# Recognition of a clostridial stress responsive protein by a helical minibinder

The starting design was a 79-residue helical minibinder that lay against a helical face of a stress responsive protein from Clostridia, its C-terminal tail reaching the target's strands. All structures and binding outcomes described here came from computation rather than measurement.

Target sequence: MLYHNVMWKFCDAEGKTRDENIEIVRAGLTALPEKISEIKSLTFIKNEVVCDRNFDAMLTVVTENEDDLNAYKVHPEHQKVASYVKKVTSGRAAVDYYK

Starting binder sequence: QYEYLIRYLRRIARDSSAPRSERRMARNVARFLQRVAEANSDEEVQEIAEEVADLAERFFEGGDEEAFEELLDQFENDV

A model of the two together, with the target as the first chain:
Amino acid sequence: MLYHNVMWKFCDAEGKTRDENIEIVRAGLTALPEKISEIKSLTFIKNEVVCDRNFDAMLTVVTENEDDLNAYKVHPEHQKVASYVKKVTSGRAAVDYYK
Amino acid sequence: QYEYLIRYLRRIARDSSAPRSERRMARNVARFLQRVAEANSDEEVQEIAEEVADLAERFFEGGDEEAFEELLDQFENDV
């Protein structure tokens, strides 16, 4: 299966604090598995160790293959969440791998 | 709702004379708009769809390369 891992740095934006934005994005992402059948698994975790170099949160999405990852990425419900993520994050890193 | 544009984009996606990146984007936009057309989408999704359709028309019909960069930002720099 294909493992899609994404990390972000969040910021105060959209009239919300950084922590409020992390929670809004977590809620939006964790609602996606019931809406997007290509998602085999979705995990969202928050950084718990205070370190300036750490990202603030990480998403792991599992799909069958690259086509299903594409279907996830272009899905309207994902695009809605992604549009908000862009407004409230200042850094992004990702690693995709098969296992 | 987007039936004409979806058919146009699917034709581009199959056109072997078009650059691979443009064929991939045409497929992505068509897939997105097809799902919007099939769902009872909320207002925020409808607003995104209108923006995406406008960008797609500006690039694929009008050659606006800035519109293509915005489509890339929409679909390839995502979550």
């Amino acid at each position: 299966m294909l493992y899609h891992n994404v990390m972000w740095k969040f910021c105060d934006a959209e009239g919300k604090t950084r922590d409020e934005n992390i929670e809004i994005v977590r809620a939006g992402l964790t609602a996606l598995p019931e809406k997007i059948s290509e998602i085999k698994s979705l995990t969202f975790i928050k950084n718990e160790v205070v370190c300036d170099r750490n990202f603030d949160a990480m998403l792991t999405v599992v799909t069958e293959n690259e086509d299903d990852l594409n279907a996830y990425k272009v899905h309207p419900e994902h695009q809605k969440v992604a549009s908000y993520v862009k407004k409230v994050t200042s850094g992004r890193a990702a690693v995709d791998y098969y296992k | 709702q987007y039936e004409y544009l979806i058919r146009y984009l699917r034709r581009i996606a199959r056109d072997s004379s078009a650059p691979r990146s443009e064929r991939r984007m045409a497929r992505n936009v068509a897939r997105f708009l097809q799902r919007v057309a099939e769902a009872n989408s909320d207002e925020e999704v409808q607003e995104i769809a209108e923006e995406v359709a406008d960008l797609a028309e500006r690039f694929f019909e009008g050659g606006d390369e800035e519109a293509f960069e915005e489509l890339l930002d929409q679909f390839e720099n995502d979550v």

Binder helix 2 ran along the target's N70, V74, H75 and P76. Binder D42 formed a salt bridge with target K80, which helix 3 also touched, while helix 4 met target Q79 and K86. In the tail, binder D78 paired with target K73, and binder V79 nestled among target W8, L29, H78, A82 and V85. Each mutant carried two binder edits and was compared with the running best, initially this design.

## Helices 2 and 3 around the target's P76

The first mutant combined V to I at position 36 with D to K at position 42, and the modelled interaction became much weaker. No reliable binding arrangement emerged, so the new contacts were unknown. Binder V36 had rested on target P76, and binder D42 had paired with target K80. Placing one lysine beside another plausibly turned attraction into repulsion, although the isoleucine may have contributed.

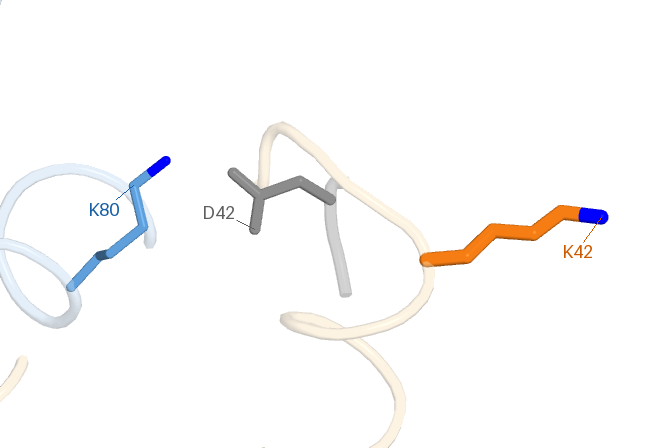
The D to K edit at position 42 near target K80, laid onto the earlier design's pose, with the old side chain gray, the new one orange and target residues blue. Dashes in these pictures mark polar contacts in a single prediction; a bond that most other predictions lack is treated as absent in the text.

D to E at position 42, together with V to W at position 45, was computed to be highly unfavorable. The glutamate preserved the salt bridge to target K80 and, like the aspartate, lay near the similarly charged target E77. Valine had touched target P76 and K80, whereas tryptophan left K80 and spread across H75, P76 and E77. Binder R31 also lost its hydrogen bond to target N70. Despite new backbone hydrogen bonds in the tail, the large ring may have fitted poorly.

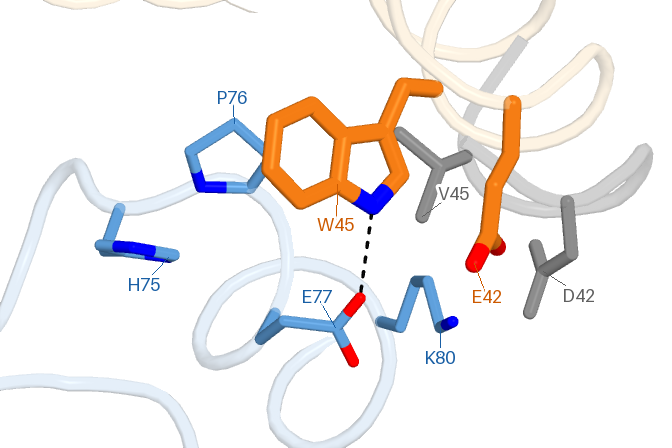
V to W at position 45 and D to E at position 42, with target H75, P76, E77 and K80.

R to Q at position 31 and R to M at position 35 were predicted to be advantageous, and this mutant became the running best. Binder R31 had bonded to target D67 and N70 and touched A71 and V74; glutamine kept only V74. Methionine gave up the salt bridge to target E38 but still covered H75 and P76. Binder D78 gained a salt bridge to target R92, while binder D73 lost one to K86. Exposed ion pairs often contribute little, and neutral side chains may have suited this largely nonpolar patch better.

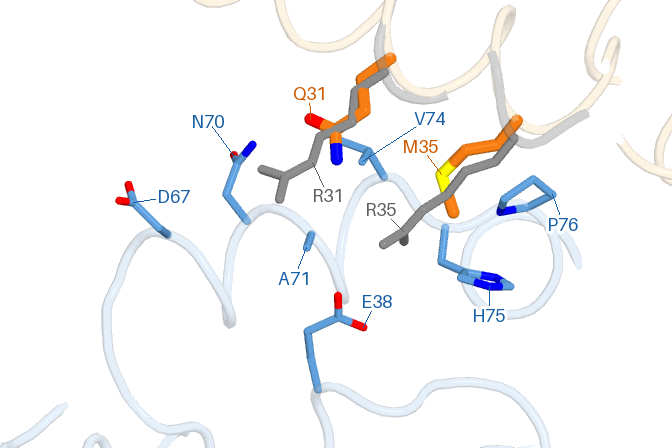
R to M at position 35 and R to Q at position 31, with target E38, D67, N70, V74, H75 and P76.

## Helix 2, helix 4 and the tail

With M to Y at position 35 and Q to L at position 74, the modelled interaction weakened sharply. Tyrosine added target V74 to methionine's contacts with H75 and P76. Leucine replaced glutamine's hydrogen bond and packing against target Q79 with a backbone hydrogen bond, and binder D78 lost its salt bridge to target R92. The rigid ring may have been harder to accommodate than methionine, but neither edit was isolated.

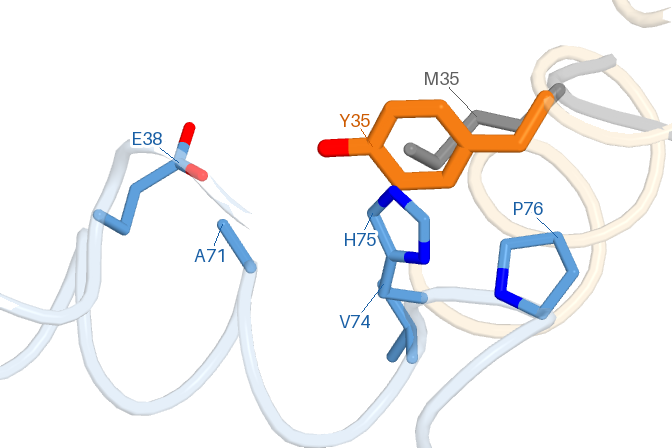
M to Y at position 35, with target V74, H75 and P76.

The next mutant, N to H at position 28 and D to R at position 78, was computed to be unfavorable. Histidine still touched target V74 but lacked asparagine's hydrogen bond to N70. The charge reversal removed salt bridges to target K73 and R92. Arginine instead reached target A82 and lay close to the positively charged K86. Its added hydrogen bonds apparently did not compensate for these changes.

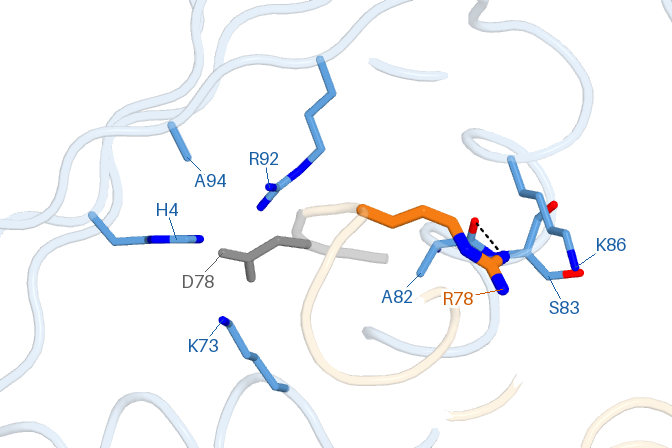
D to R at position 78, with target K73, A82, K86 and R92.

V to A at position 45, paired with F to Y at position 75, was predicted to be severely damaging. Alanine lost valine's contact with target P76 and only grazed K80, probably leaving the interface underfilled. Tyrosine lay against target V74 and Q79 as phenylalanine had, with no evident partner for its hydroxyl. The salt bridge from binder D78 to target R92 also disappeared.

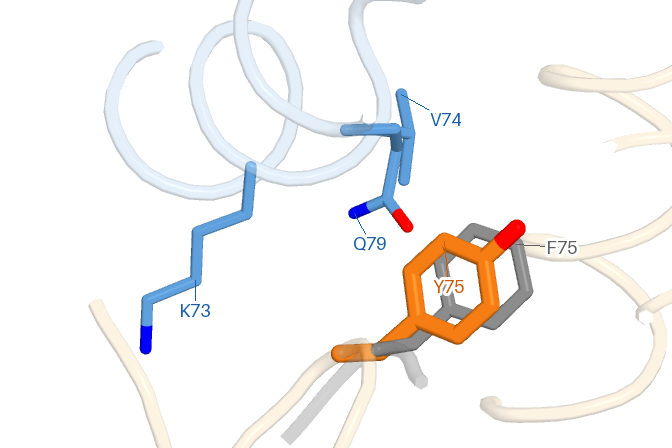
F to Y at position 75, with target K73, V74 and Q79.

M to Q at position 35 and V to Q at position 36 were predicted to be tolerated, with no clear change, so the running best stood. Both glutamines touched target P76, although position 35 lost target H75 and binder F32 lost target V74. The methylene groups of glutamine could apparently substitute for a hydrophobic side chain against the proline ring.

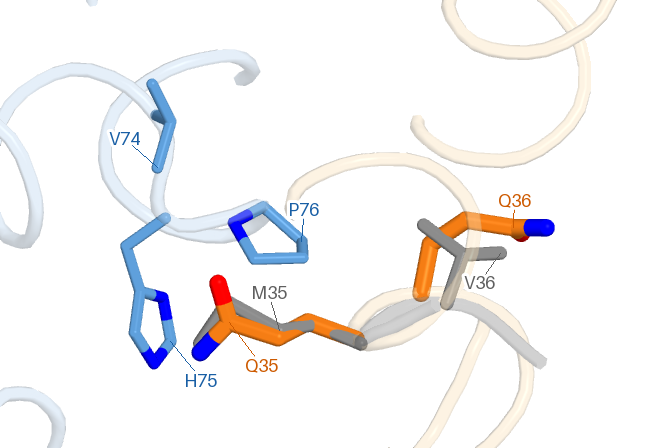
M to Q at position 35 and V to Q at position 36, with target V74, H75 and P76.

Q to L at position 74 with D to H at position 78 left the modelled interaction about the same, and neither edit was kept. Leucine again made a backbone hydrogen bond to target Q79. Histidine surrendered the salt bridges to target K73 and R92, touched K86 and bonded through the backbone to W8, while binder D73 regained target K86. The aspartate's charge therefore seemed dispensable. The result also cast suspicion on tyrosine 35, leucine's earlier partner.

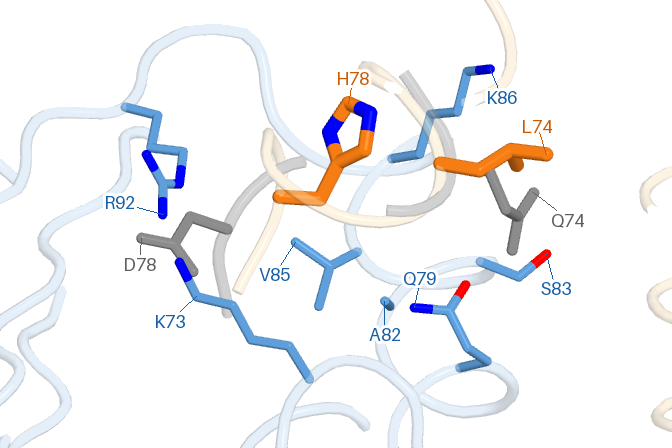
D to H at position 78 and Q to L at position 74, with target K73, Q79, K86 and R92.

The modelled interaction got weaker with Q to S at position 31 and F to Y at position 75. Serine scarcely reached target V74, against which glutamine had rested, and tyrosine again kept phenylalanine's contacts with target V74 and Q79. The tail gained contacts with target H4, V6 and A94. Thinner coverage of V74 or the cost of partly burying a hydroxyl could have outweighed them.

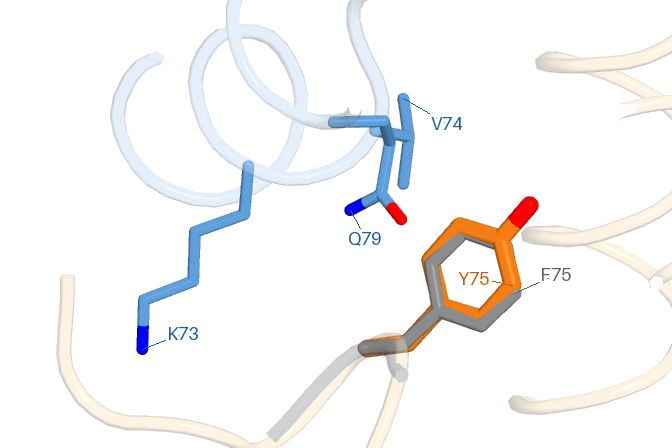
F to Y at position 75 beside target K73, V74 and Q79.

Combining F to W at position 32 with Q to L at position 74 was computed to be very unfavorable. The complex could not be modelled with confidence. Binder F32 had sat against target V74, P76 and Q79, where a larger indole might not fit. Because leucine 74 had been tolerated in another pairing, tryptophan was the likelier cause.

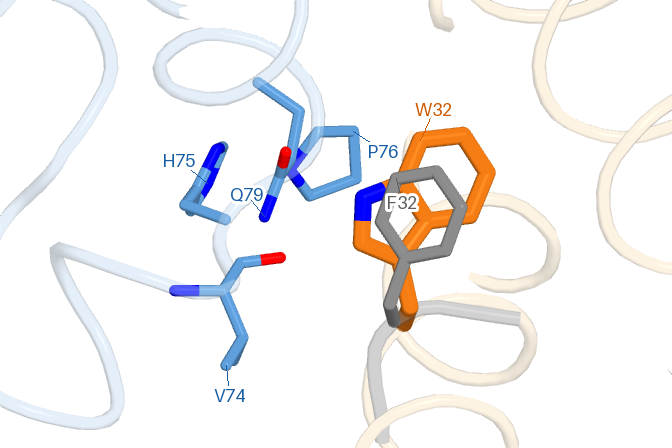
F to W at position 32, with target V74, H75, P76 and Q79.

## The target's ridge from V74 to K80

Q to E at position 31 and V to L at position 36 were predicted to be damaging. Glutamate kept the contact with target V74 but brought a charge to a nonpolar surface. Leucine, although larger than valine, only brushed target P76, suggesting that shape mattered there more than hydrophobic bulk.

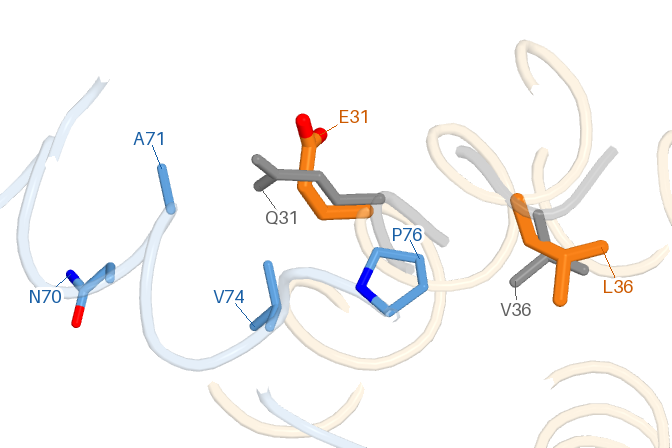
Q to E at position 31 and V to L at position 36, with target N70, V74 and P76.

F to N at position 32 and I to Q at position 48 were computed to be roughly neutral and were not carried forward. Asparagine exchanged the ring's packing against target V74, P76 and Q79 for a hydrogen bond to the V74 backbone. Glutamine retained isoleucine's contact with target K80 and bonded to the P76 backbone. These polar contacts may have offset the lost packing and a hydrogen bond lost between binder Q74 and target Q79.

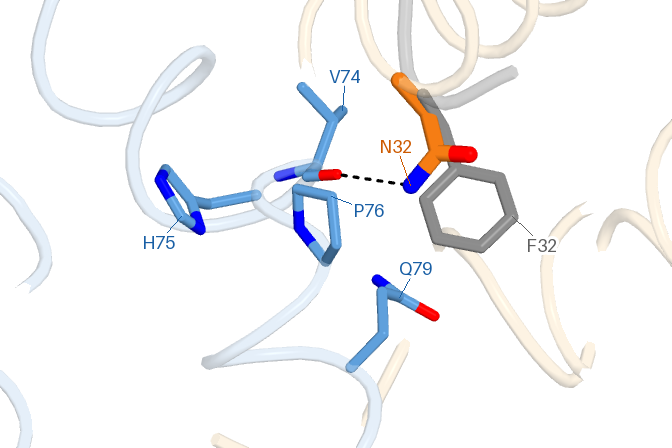
F to N at position 32, with target V74, H75, P76 and Q79.

F to Y at position 32 with D to A at position 42 made the modelled interaction far weaker. Tyrosine kept target P76 and Q79 but lost V74. Alanine made no lasting contact, forfeiting the salt bridge to target K80. Losing that ion pair and enlarging the ring were both plausible causes.

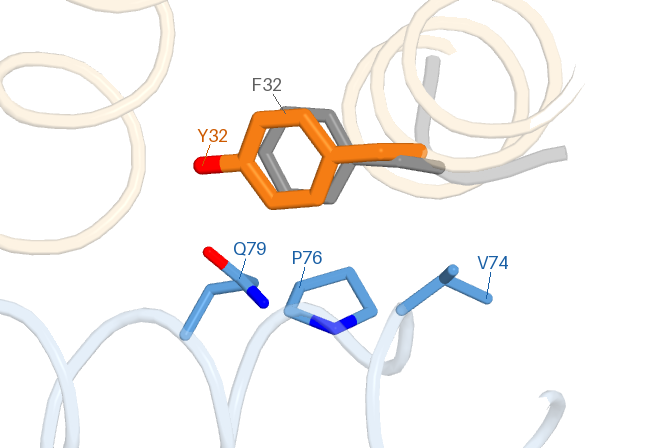
F to Y at position 32, with target V74, P76 and Q79.

M to Q at position 35 and I to E at position 48 were predicted to be strongly damaging. Glutamine retained methionine's contacts with target H75 and P76, although binder F32 lost target V74. Glutamate only skimmed target P76, Q79 and K80, forming no salt bridge with the lysine that isoleucine had leaned on. Since glutamine 35 had been tolerated before, the unpaired charge was the more probable culprit.

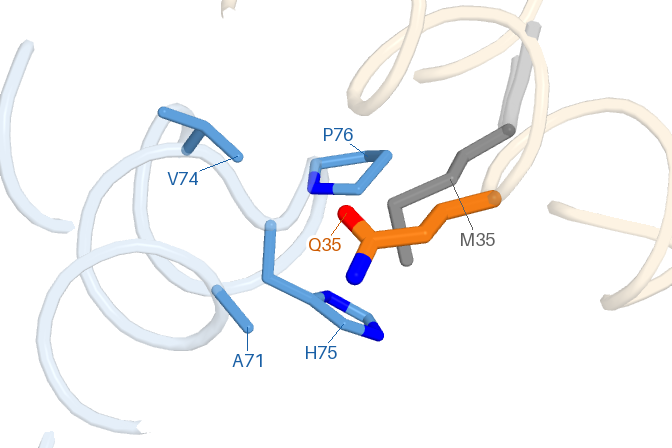
M to Q at position 35, with target A71, V74, H75 and P76.

## The central helices and the C-terminal end

The modelled interaction got stronger with V to I at position 45 and V to A at position 79, giving a new running best. Isoleucine kept target P76 and K80 and added E77, apparently filling the space better. Alanine shed valine's contacts with target L29, A82 and V85 but still touched W8, and its backbone bonded to H4 and H78 instead of Y72 and H78. The smaller terminal residue may have seated differently, and binder D73 regained its salt bridge to target K86. Neither edit could be credited alone.

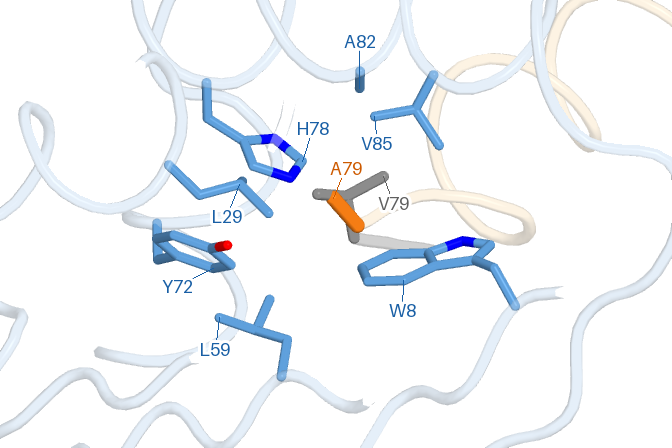
V to A at position 79, with target W8, L29, Y72, H78, A82 and V85.

Q to M at position 74 and D to S at position 78 were computed to be favorable, and both entered the running best. Methionine replaced glutamine's hydrogen bond to target Q79 with one through the backbone. Serine abandoned the salt bridges to target K73 and R92 but kept the backbone bond to R92. Elsewhere, binder I48 reached target S83 and binder E70 paired with target K86. The edited residues' own contacts did not explain the gain, which may have reflected this wider adjustment.

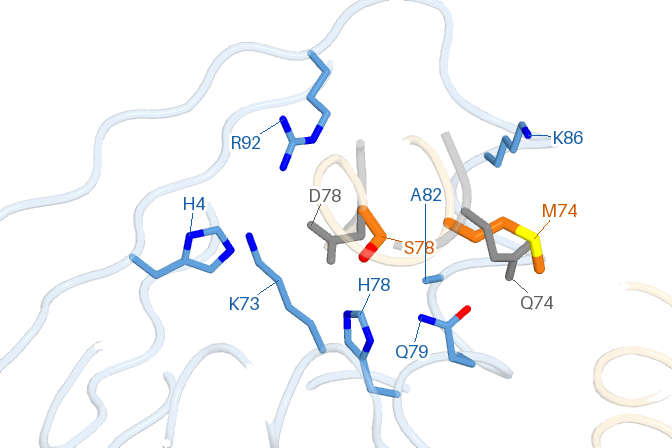
D to S at position 78 and Q to M at position 74, with target K73, H78, Q79 and R92.

N to D at position 28 and V to M at position 36 were predicted to be damaging. Aspartate preserved the hydrogen bond to target N70 and the contact with V74, though it added a charge. Methionine, like leucine earlier, made only marginal contact with target P76. Binder I48 also lost target S83, and binder D42 lay less snugly against target K80.

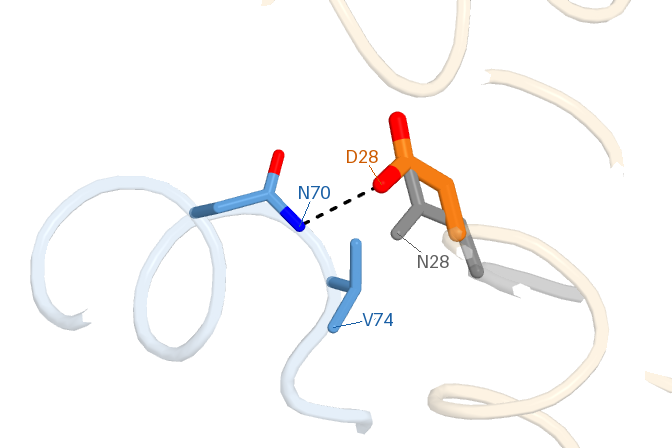
N to D at position 28, with target N70 and V74.

## The assembled interface

The best design overall carried Q31, M35, I45, M74, S78 and A79. Its interface was modelled with confidence, and its predicted binding was much stronger than that of the starting design.

Final binder sequence: QYEYLIRYLRRIARDSSAPRSERRMARNVAQFLQMVAEANSDEEIQEIAEEVADLAERFFEGGDEEAFEELLDMFENSA

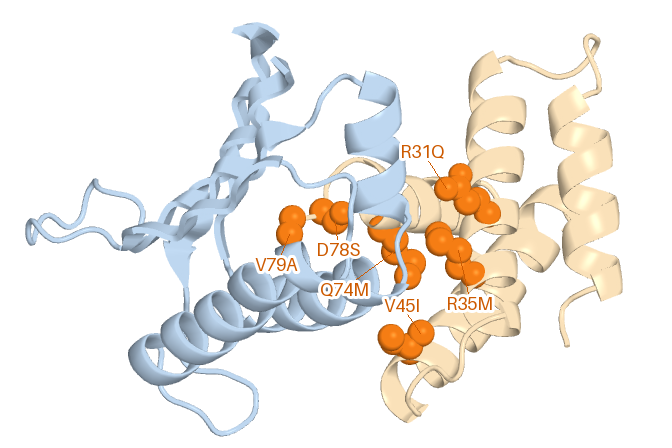
The whole final complex, with the target pale blue, the binder pale orange and side chains that differ from the start as orange spheres.

Because edits came in pairs, the preferences at single positions remained inferences. The predictions favored covering the target's V74, H75 and P76 with uncharged binder side chains: Q31, F32, M35, a compact V36, and F75. Binder N28 supplied a hydrogen bond to target N70. Around target K80, they favored aspartate at binder position 42 and isoleucine at 45 and 48. Toward the C terminus, they favored methionine at 74, acidic E70 and D73 facing target K86, and small residues at 78 and 79, whose backbone bonded to target R92, H4 and H78.

Neutral amides were tolerated at binder positions 32, 35, 36 and 48. The predictions argued against tyrosine or tryptophan at 32, tyrosine at 35 or 75, larger hydrophobic residues at 36, and either alanine or tryptophan at 45. They also disfavored replacing binder N28 or D42, placing serine at 31, and introducing glutamate at 31 or 48 or arginine at 78.